# Designing a Minibinder Along a Target Strand

An isoleucine near the target's N terminus sits on a β-strand, with hydrophobic binder side chains gathered around it. The target is a dihydrodipicolinate synthase family protein from Xanthomonas, possibly a single domain of it, and the binder has 68 residues. All structures and effects on binding are computed, and none has been tested experimentally.

Target sequence: MSLSGIITALATPFGPDGALDLDAWRRLLEQQLHGGVQGIVVAGSTGEAAALSDEEYDTLLRAAVAQVAGRVPVLAGTGLSGTAKTIAQTRRAAALGAQYALVVTPPYVRPTQAGLHAHFLAVADNGGVPGVLYNV

Starting binder: GEEPEFILLLFVEIKIPKEEATDEVLKKAKKEARKRLKKLKKEAKKIKKKMKGFKFTIAEIDRIDIYN

Predicted complex (target, then binder):
Amino acid sequence: MSLSGIITALATPFGPDGALDLDAWRRLLEQQLHGGVQGIVVAGSTGEAAALSDEEYDTLLRAAVAQVAGRVPVLAGTGLSGTAKTIAQTRRAAALGAQYALVVTPPYVRPTQAGLHAHFLAVADNGGVPGVLYNV
Amino acid sequence: GEEPEFILLLFVEIKIPKEEATDEVLKKAKKEARKRLKKLKKEAKKIKKKMKGFKFTIAEIDRIDIYN
């Protein structure tokens, strides 16, 4: 499946006890699909990525892949503070069923344009997904 | 109350085999990508209307990918 079109980056729902609210997550996913989006990003916000444990991230992504069931591409937000960490996260997301990665410009780093290009190429070459989305 | 804020990413990518990537083909691909992005902007407005419980910020990516 080629990635194109309108893709929504979803907020992660939590219950009052601070645990993932998977029922709300599944409802949110269905609302987006019925709204006509052509792709779904899990954990696309840096702030929410910082709030998710590895287990929460895996659970959220696995649930999204299962719920979407191939109707649209599922993307995973994998942008972290360094190239090696971003590659590792992208490989993990691919193993969980993500078809693409959304890699935001690294926070707290001020790379040159050449450095940004090298970062995104390294992630694309080593991340284990058919492609990565990034904005320069 | 506060509405959850989502990003509506408008993505256009046109893939061109390297052996077909002449200047003329690339120029046509850039024009096509911009045309598709315009259509996505119109469709995004329809999605925002249908999904009135959500606050969306729009981000755009258009890309030409030359592959081997």

That isoleucine, target Ile6, contacts binder Leu8, Leu10, Leu40 and Ile47. Alongside it, the binder's first strand forms backbone hydrogen bonds with target Gly5, Ile7 and Ala9. Each step edits the parent, the best design so far.

## Step 1: E5L

Binder Glu5 lies in a loop and has no lasting target contact. With E5L, predicted affinity falls. Leucine finds no partner either, and contacts shift elsewhere, including the loss of binder Arg63's hydrogen bond to target Val132. The cause is unclear.

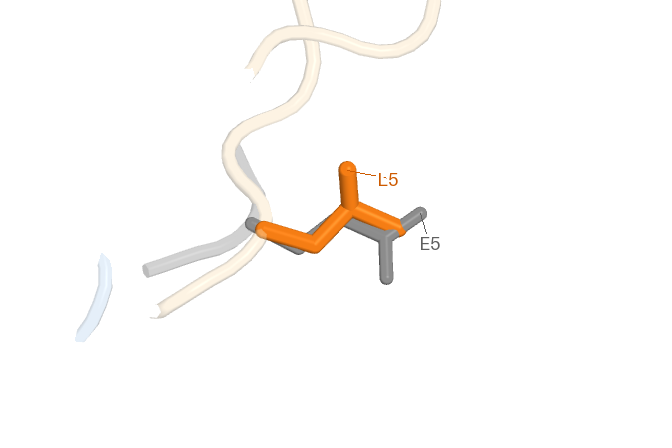
E5L, with the old side chain gray and the new one orange; target residues, blue in close-ups, are too distant to appear. In every panel, a dashed line is a polar contact in that particular model; the description keeps to bonds found in a majority of the models.

## Step 2: L8F and L9M

These edits change the binder's first strand, where Leu8 touches target Ile6 and Leu9 pairs with target Ile7. Predicted affinity falls sharply, and the binder cannot be placed reliably. Either replacement may disturb the fit between the strands.

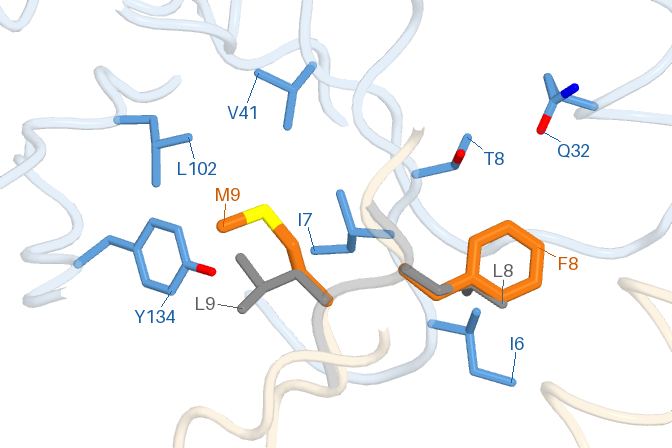
L8F and L9M near target Ile6, Ile7 and Thr8.

## Step 3: L8I, K50L and M51Y

Binder Leu8 rests on target Ile6, helical Lys50 grazes target His34 and Gly35, and loop residue Met51 meets target Gln32. Editing all three brings a large fall in predicted affinity. Without a dependable model of the complex, no single edit can be blamed.

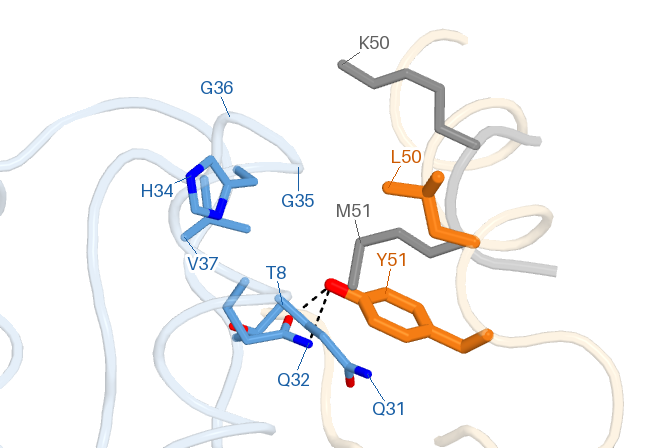
K50L and M51Y near target Gln32, His34 and Gly35.

## Step 4: L9M, I47V and M51F

In the parent, Leu9, Ile47 and Met51 contact target Ile7, Ile6 and Gln32, respectively. Predicted affinity falls steeply, leaving the binding mode uncertain. The shorter valine might cover Ile6 less well, though the other edits could matter as much.

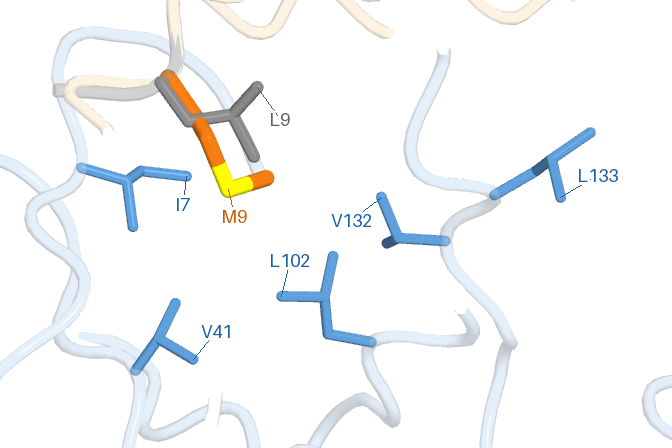
L9M beside target Ile7, Val41 and Leu102.

## Step 5: F6Q, A44Y and K50H

Binder Phe6 nestles against target Leu10, Ala11, Leu28 and Gln32, while Ala44 brushes target Ile6 and Lys50 skims target His34 and Gly35. Predicted affinity falls far below the parent's, and no clear placement emerges. Lost aromatic packing and crowding by tyrosine are both plausible causes.

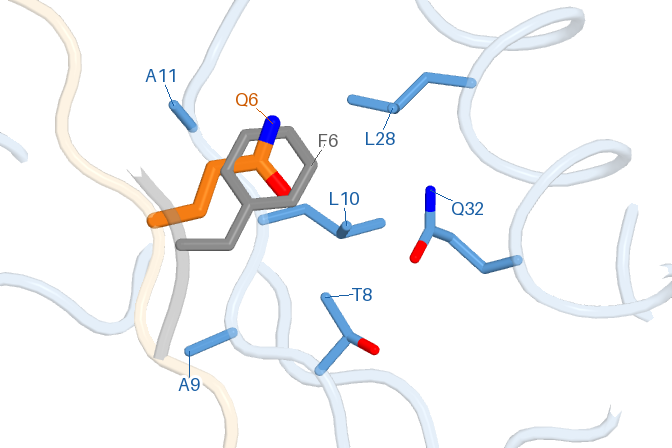
F6Q among target Leu10, Ala11, Leu28 and Gln32.

## Step 6: L9Y and F54Y

Tyrosines replace binder Leu9, which lies against target Ile7, and Phe54, a loop residue touching target Leu28. Predicted affinity falls. The modeled arrangement is unreliable, but either hydroxyl might be costly to bury among nonpolar side chains.

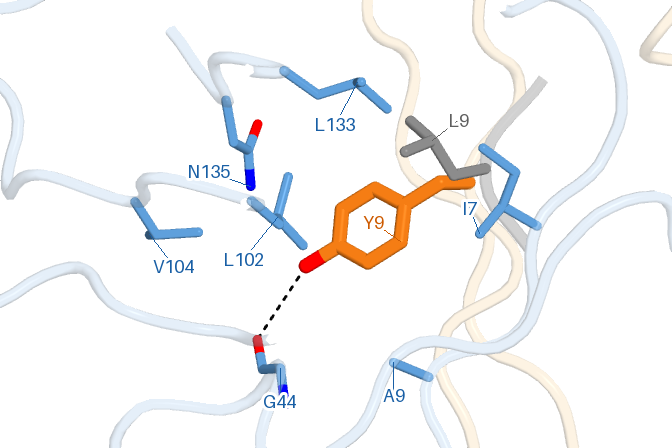
L9Y near target Ile7, Leu102 and Leu133.

## Step 7: F11I, E43K and I47L

Binder Phe11 contacts target Leu3, Ile7 and Leu133; on the binder helix, Glu43 grazes target Ile6 and Ile47 presses against it. The combination lowers predicted affinity, so the starting design remains the parent. Ile11 keeps the backbone bond to target Gly5 but loses Leu133, Lys43 makes only glancing contacts, and Leu47 shifts to target Gly35. Reduced hydrophobic packing may contribute.

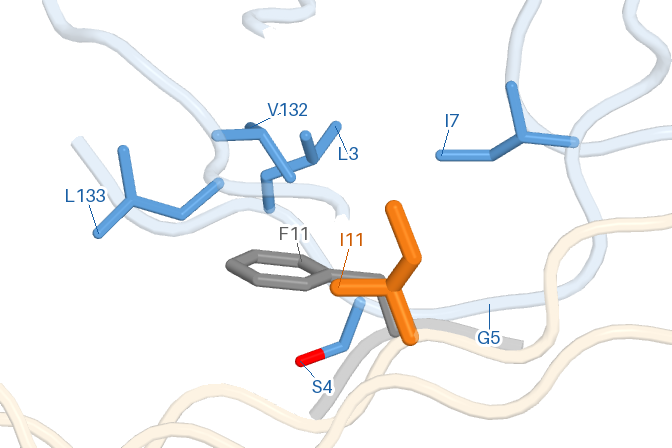
F11I with target Leu3, Ile7 and Leu133.

## Step 8: P4F, F6N and F11V

Binder Pro4 has no stable partner, Phe6 occupies the patch around target Leu10 and Leu28, and Phe11 touches target Leu3, Ile7 and Leu133. Predicted affinity rises, and all three edits carry forward.

Phe4 now lies across target Ala11, Ser45, Gly47, Glu48 and Ala51. Asn6 hydrogen-bonds to the backbone of target Ala11, Val11 contacts target Ser4 and Ile7, and binder Glu5 gains a backbone hydrogen bond to target Ser45. Anchoring the loop may outweigh the loss of two aromatic rings, although this step cannot apportion credit.

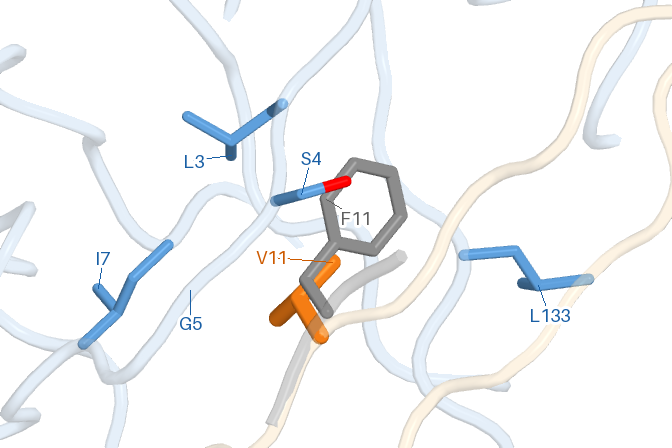
F11V beside target Leu3, Ser4 and Ile7.

## Step 9: E13A

Glu13, on the binder's first strand, touches target Ser2 and hydrogen-bonds with target Leu3 and Ser4. With alanine here, predicted affinity rises, giving a new parent. Ala13 pairs backbone to backbone with Leu3, suggesting that the smaller side chain lets regular strand pairing extend. Farther away, binder Ile47, Met51 and Phe54 pick up target Val37, Gln31 and Thr8, respectively.

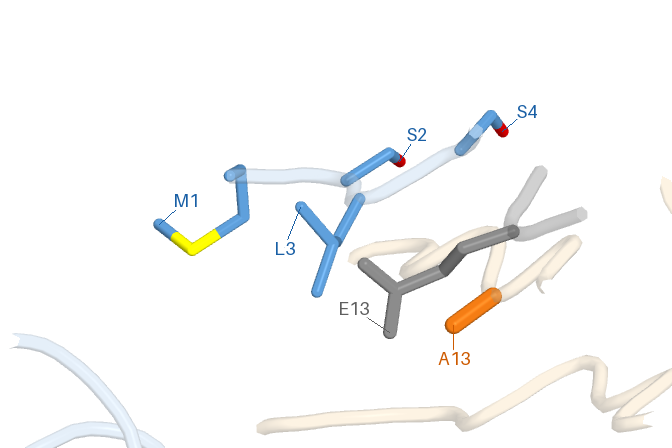
E13A alongside target Ser2, Leu3 and Ser4.

## Step 10: L9Q

Binder Leu9 pairs with target Ile7 while its side chain meets target Leu102 and Tyr134. L9Q produces a fall in predicted affinity. Glutamine preserves the pairing and adds a hydrogen bond to the Ile7 backbone, but gives up Leu102 and Tyr134. The polar bond apparently does not repay the lost nonpolar contact.

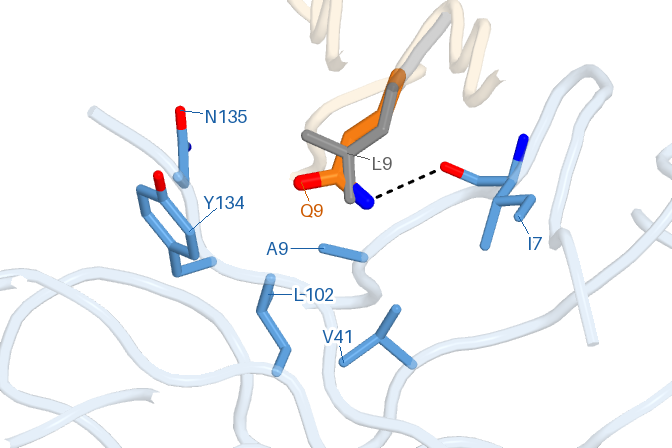
L9Q among target Ile7, Leu102 and Tyr134.

## Step 11: E5D, K50F and F54N

Binder Glu5 bonds through its backbone to target Ser45, Lys50 rests on target Gly35, and Phe54 sits among target Thr8, Leu10, Leu28, Gln31 and Gln32. Predicted affinity falls sharply. Asp5 loses the bond and Asn54 retains only faint contacts, although Phe50 reaches target His34 as well as Gly35. Removing the ring at position 54 is a likely cause, but is not isolated here.

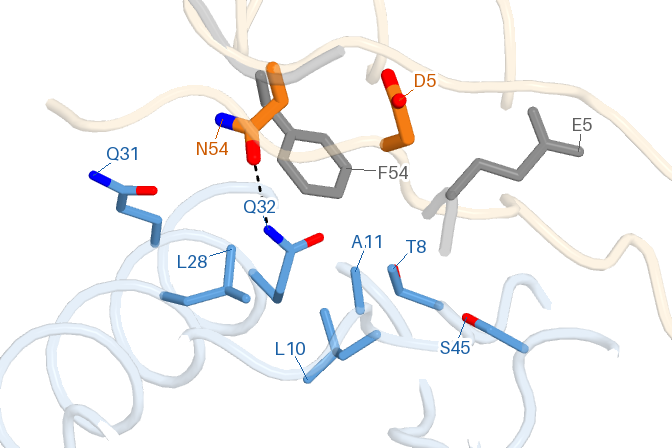
F54N and E5D with target Leu28, Gln31, Gln32 and Ser45.

## Step 12: N6R and V12A

Binder Asn6 hydrogen-bonds to target Ala11, whereas Val12 only brushes target Leu3 and Ser4. A steep fall in predicted affinity follows, with no trustworthy binding geometry. Arginine may be too long to reproduce the bond, and alanine favors strands less than valine does.

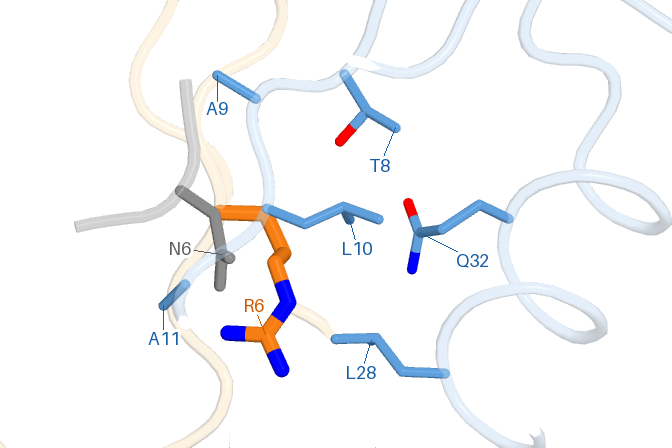
N6R near target Leu10, Ala11 and Leu28.

## Step 13: E43K and A44L

On the binder helix, Glu43 lightly touches target Ile6 and Gln38, and Ala44 just reaches Ile6. Predicted affinity rises, and both edits enter the parent. Lys43 now settles against Ile6 and Gln38, perhaps using its long aliphatic stem, while Leu44 remains peripheral. Leucine could instead help by supporting the binder's fold, so the gain belongs to the pair.

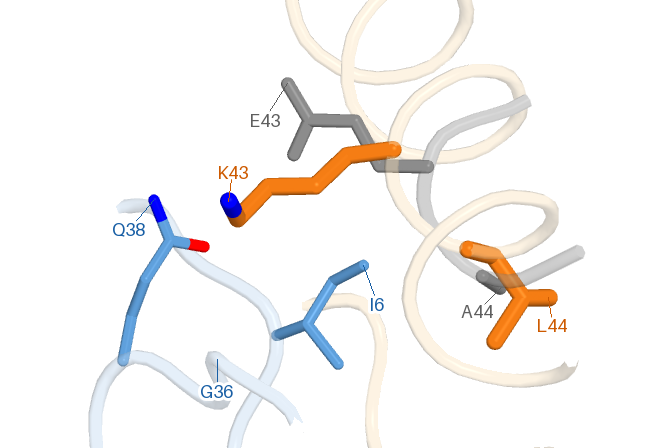
E43K and A44L beside target Ile6, Gly36 and Gln38.

## Step 14: F4I

Binder Phe4 spans target Ala11, Ser45, Gly47, Glu48 and Ala51. Predicted affinity is about unchanged with isoleucine, and the parent is retained. Ile4 keeps only Ala11, suggesting that the ring's broader coverage adds little.

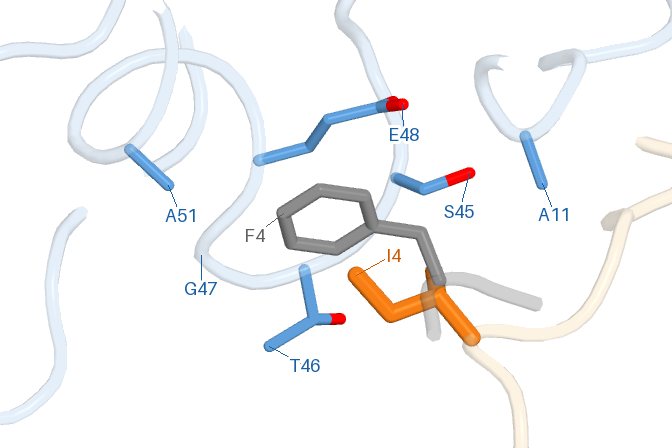
F4I with target Ala11, Ser45, Glu48 and Ala51.

## Step 15: F54N

This edit replaces the binder ring lying between target Thr8 and Leu10 and the target helix bearing Leu28, Gln31 and Gln32. Predicted affinity falls by a wide margin. Asn54 merely skims the glutamines, probably being too small and polar to fill the space. This edit alone could account for the loss in step 11.

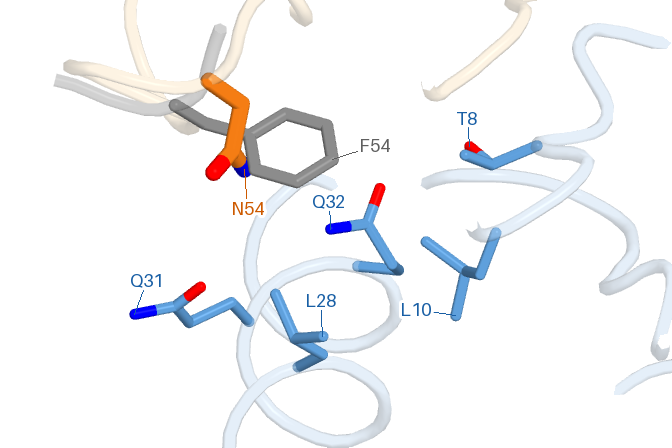
F54N among target Thr8, Leu10, Leu28, Gln31 and Gln32.

## Step 16: V11I and I47L

Binder Val11 contacts target Leu3 and Ile7, and Ile47 covers target Ile6, Gly36 and Val37. Predicted affinity holds roughly level, and neither edit is kept. Ile11 trades Leu3 for target Val132, while Leu47 retains Ile6 and Val37. Keeping Ile6, which Leu47 lost in step 7, may explain the greater tolerance here.

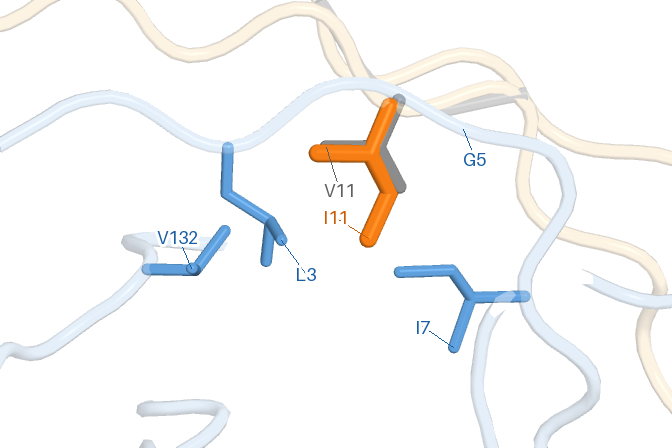
V11I near target Leu3, Ile7 and Val132.

## Step 17: V11F

V11F restores the starting residue where binder Val11 touches target Leu3 and Ile7. Predicted affinity falls. Phe11 keeps Leu3 and the backbone bond to target Gly5, but exchanges Ile7 for target Ser4 and Leu133. Binder Lys15 and Arg36 also lose hydrogen bonds to target Gly131 and Ser4, so the ring may push neighboring contacts apart.

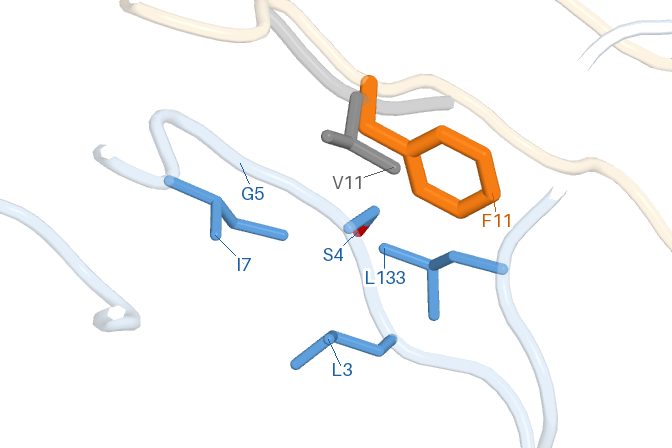
V11F with target Leu3, Ser4, Ile7 and Leu133.

## The final design

The best design comes from step 13 and carries P4F, F6N, F11V, E13A, E43K and A44L. Its predicted affinity is far above the starting design's, and its interface is modeled with confidence.

Final binder: GEEFENILLLVVAIKIPKEEATDEVLKKAKKEARKRLKKLKKKLKKIKKKMKGFKFTIAEIDRIDIYN

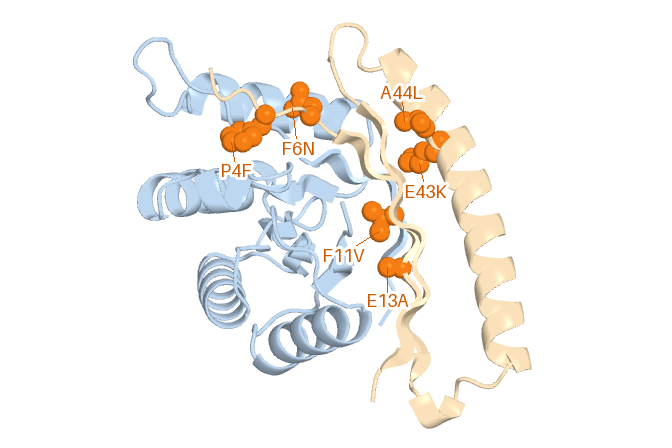
The final complex, with the target pale blue, the binder pale orange and side chains that differ from the start as orange spheres.

## What this target wants

The predictions favor a binder strand whose residues 7, 9, 11 and 13 pair with target Ala9, Ile7, Gly5 and Leu3. They prefer leucine at binder position 9, a compact branched side chain at 11, and alanine over glutamate at 13. Around target Ile6, the favored design gathers binder Leu8, Leu40, Ile47 and Lys43, the last introduced together with Leu44.

Binder Phe54 has the clearest individual support, bridging the target's strand and helix. In the binder's N-terminal loop, phenylalanine and isoleucine serve about equally at position 4, beside Asn6 and its bond to target Ala11.

The predictions argue against polar replacements at binder positions 9 and 54, phenylalanine at 11 and leucine at 5. Arginine at 6, replacements for Leu8 and aromatic residues at 51 also warrant caution, although each appears only in combination with other edits.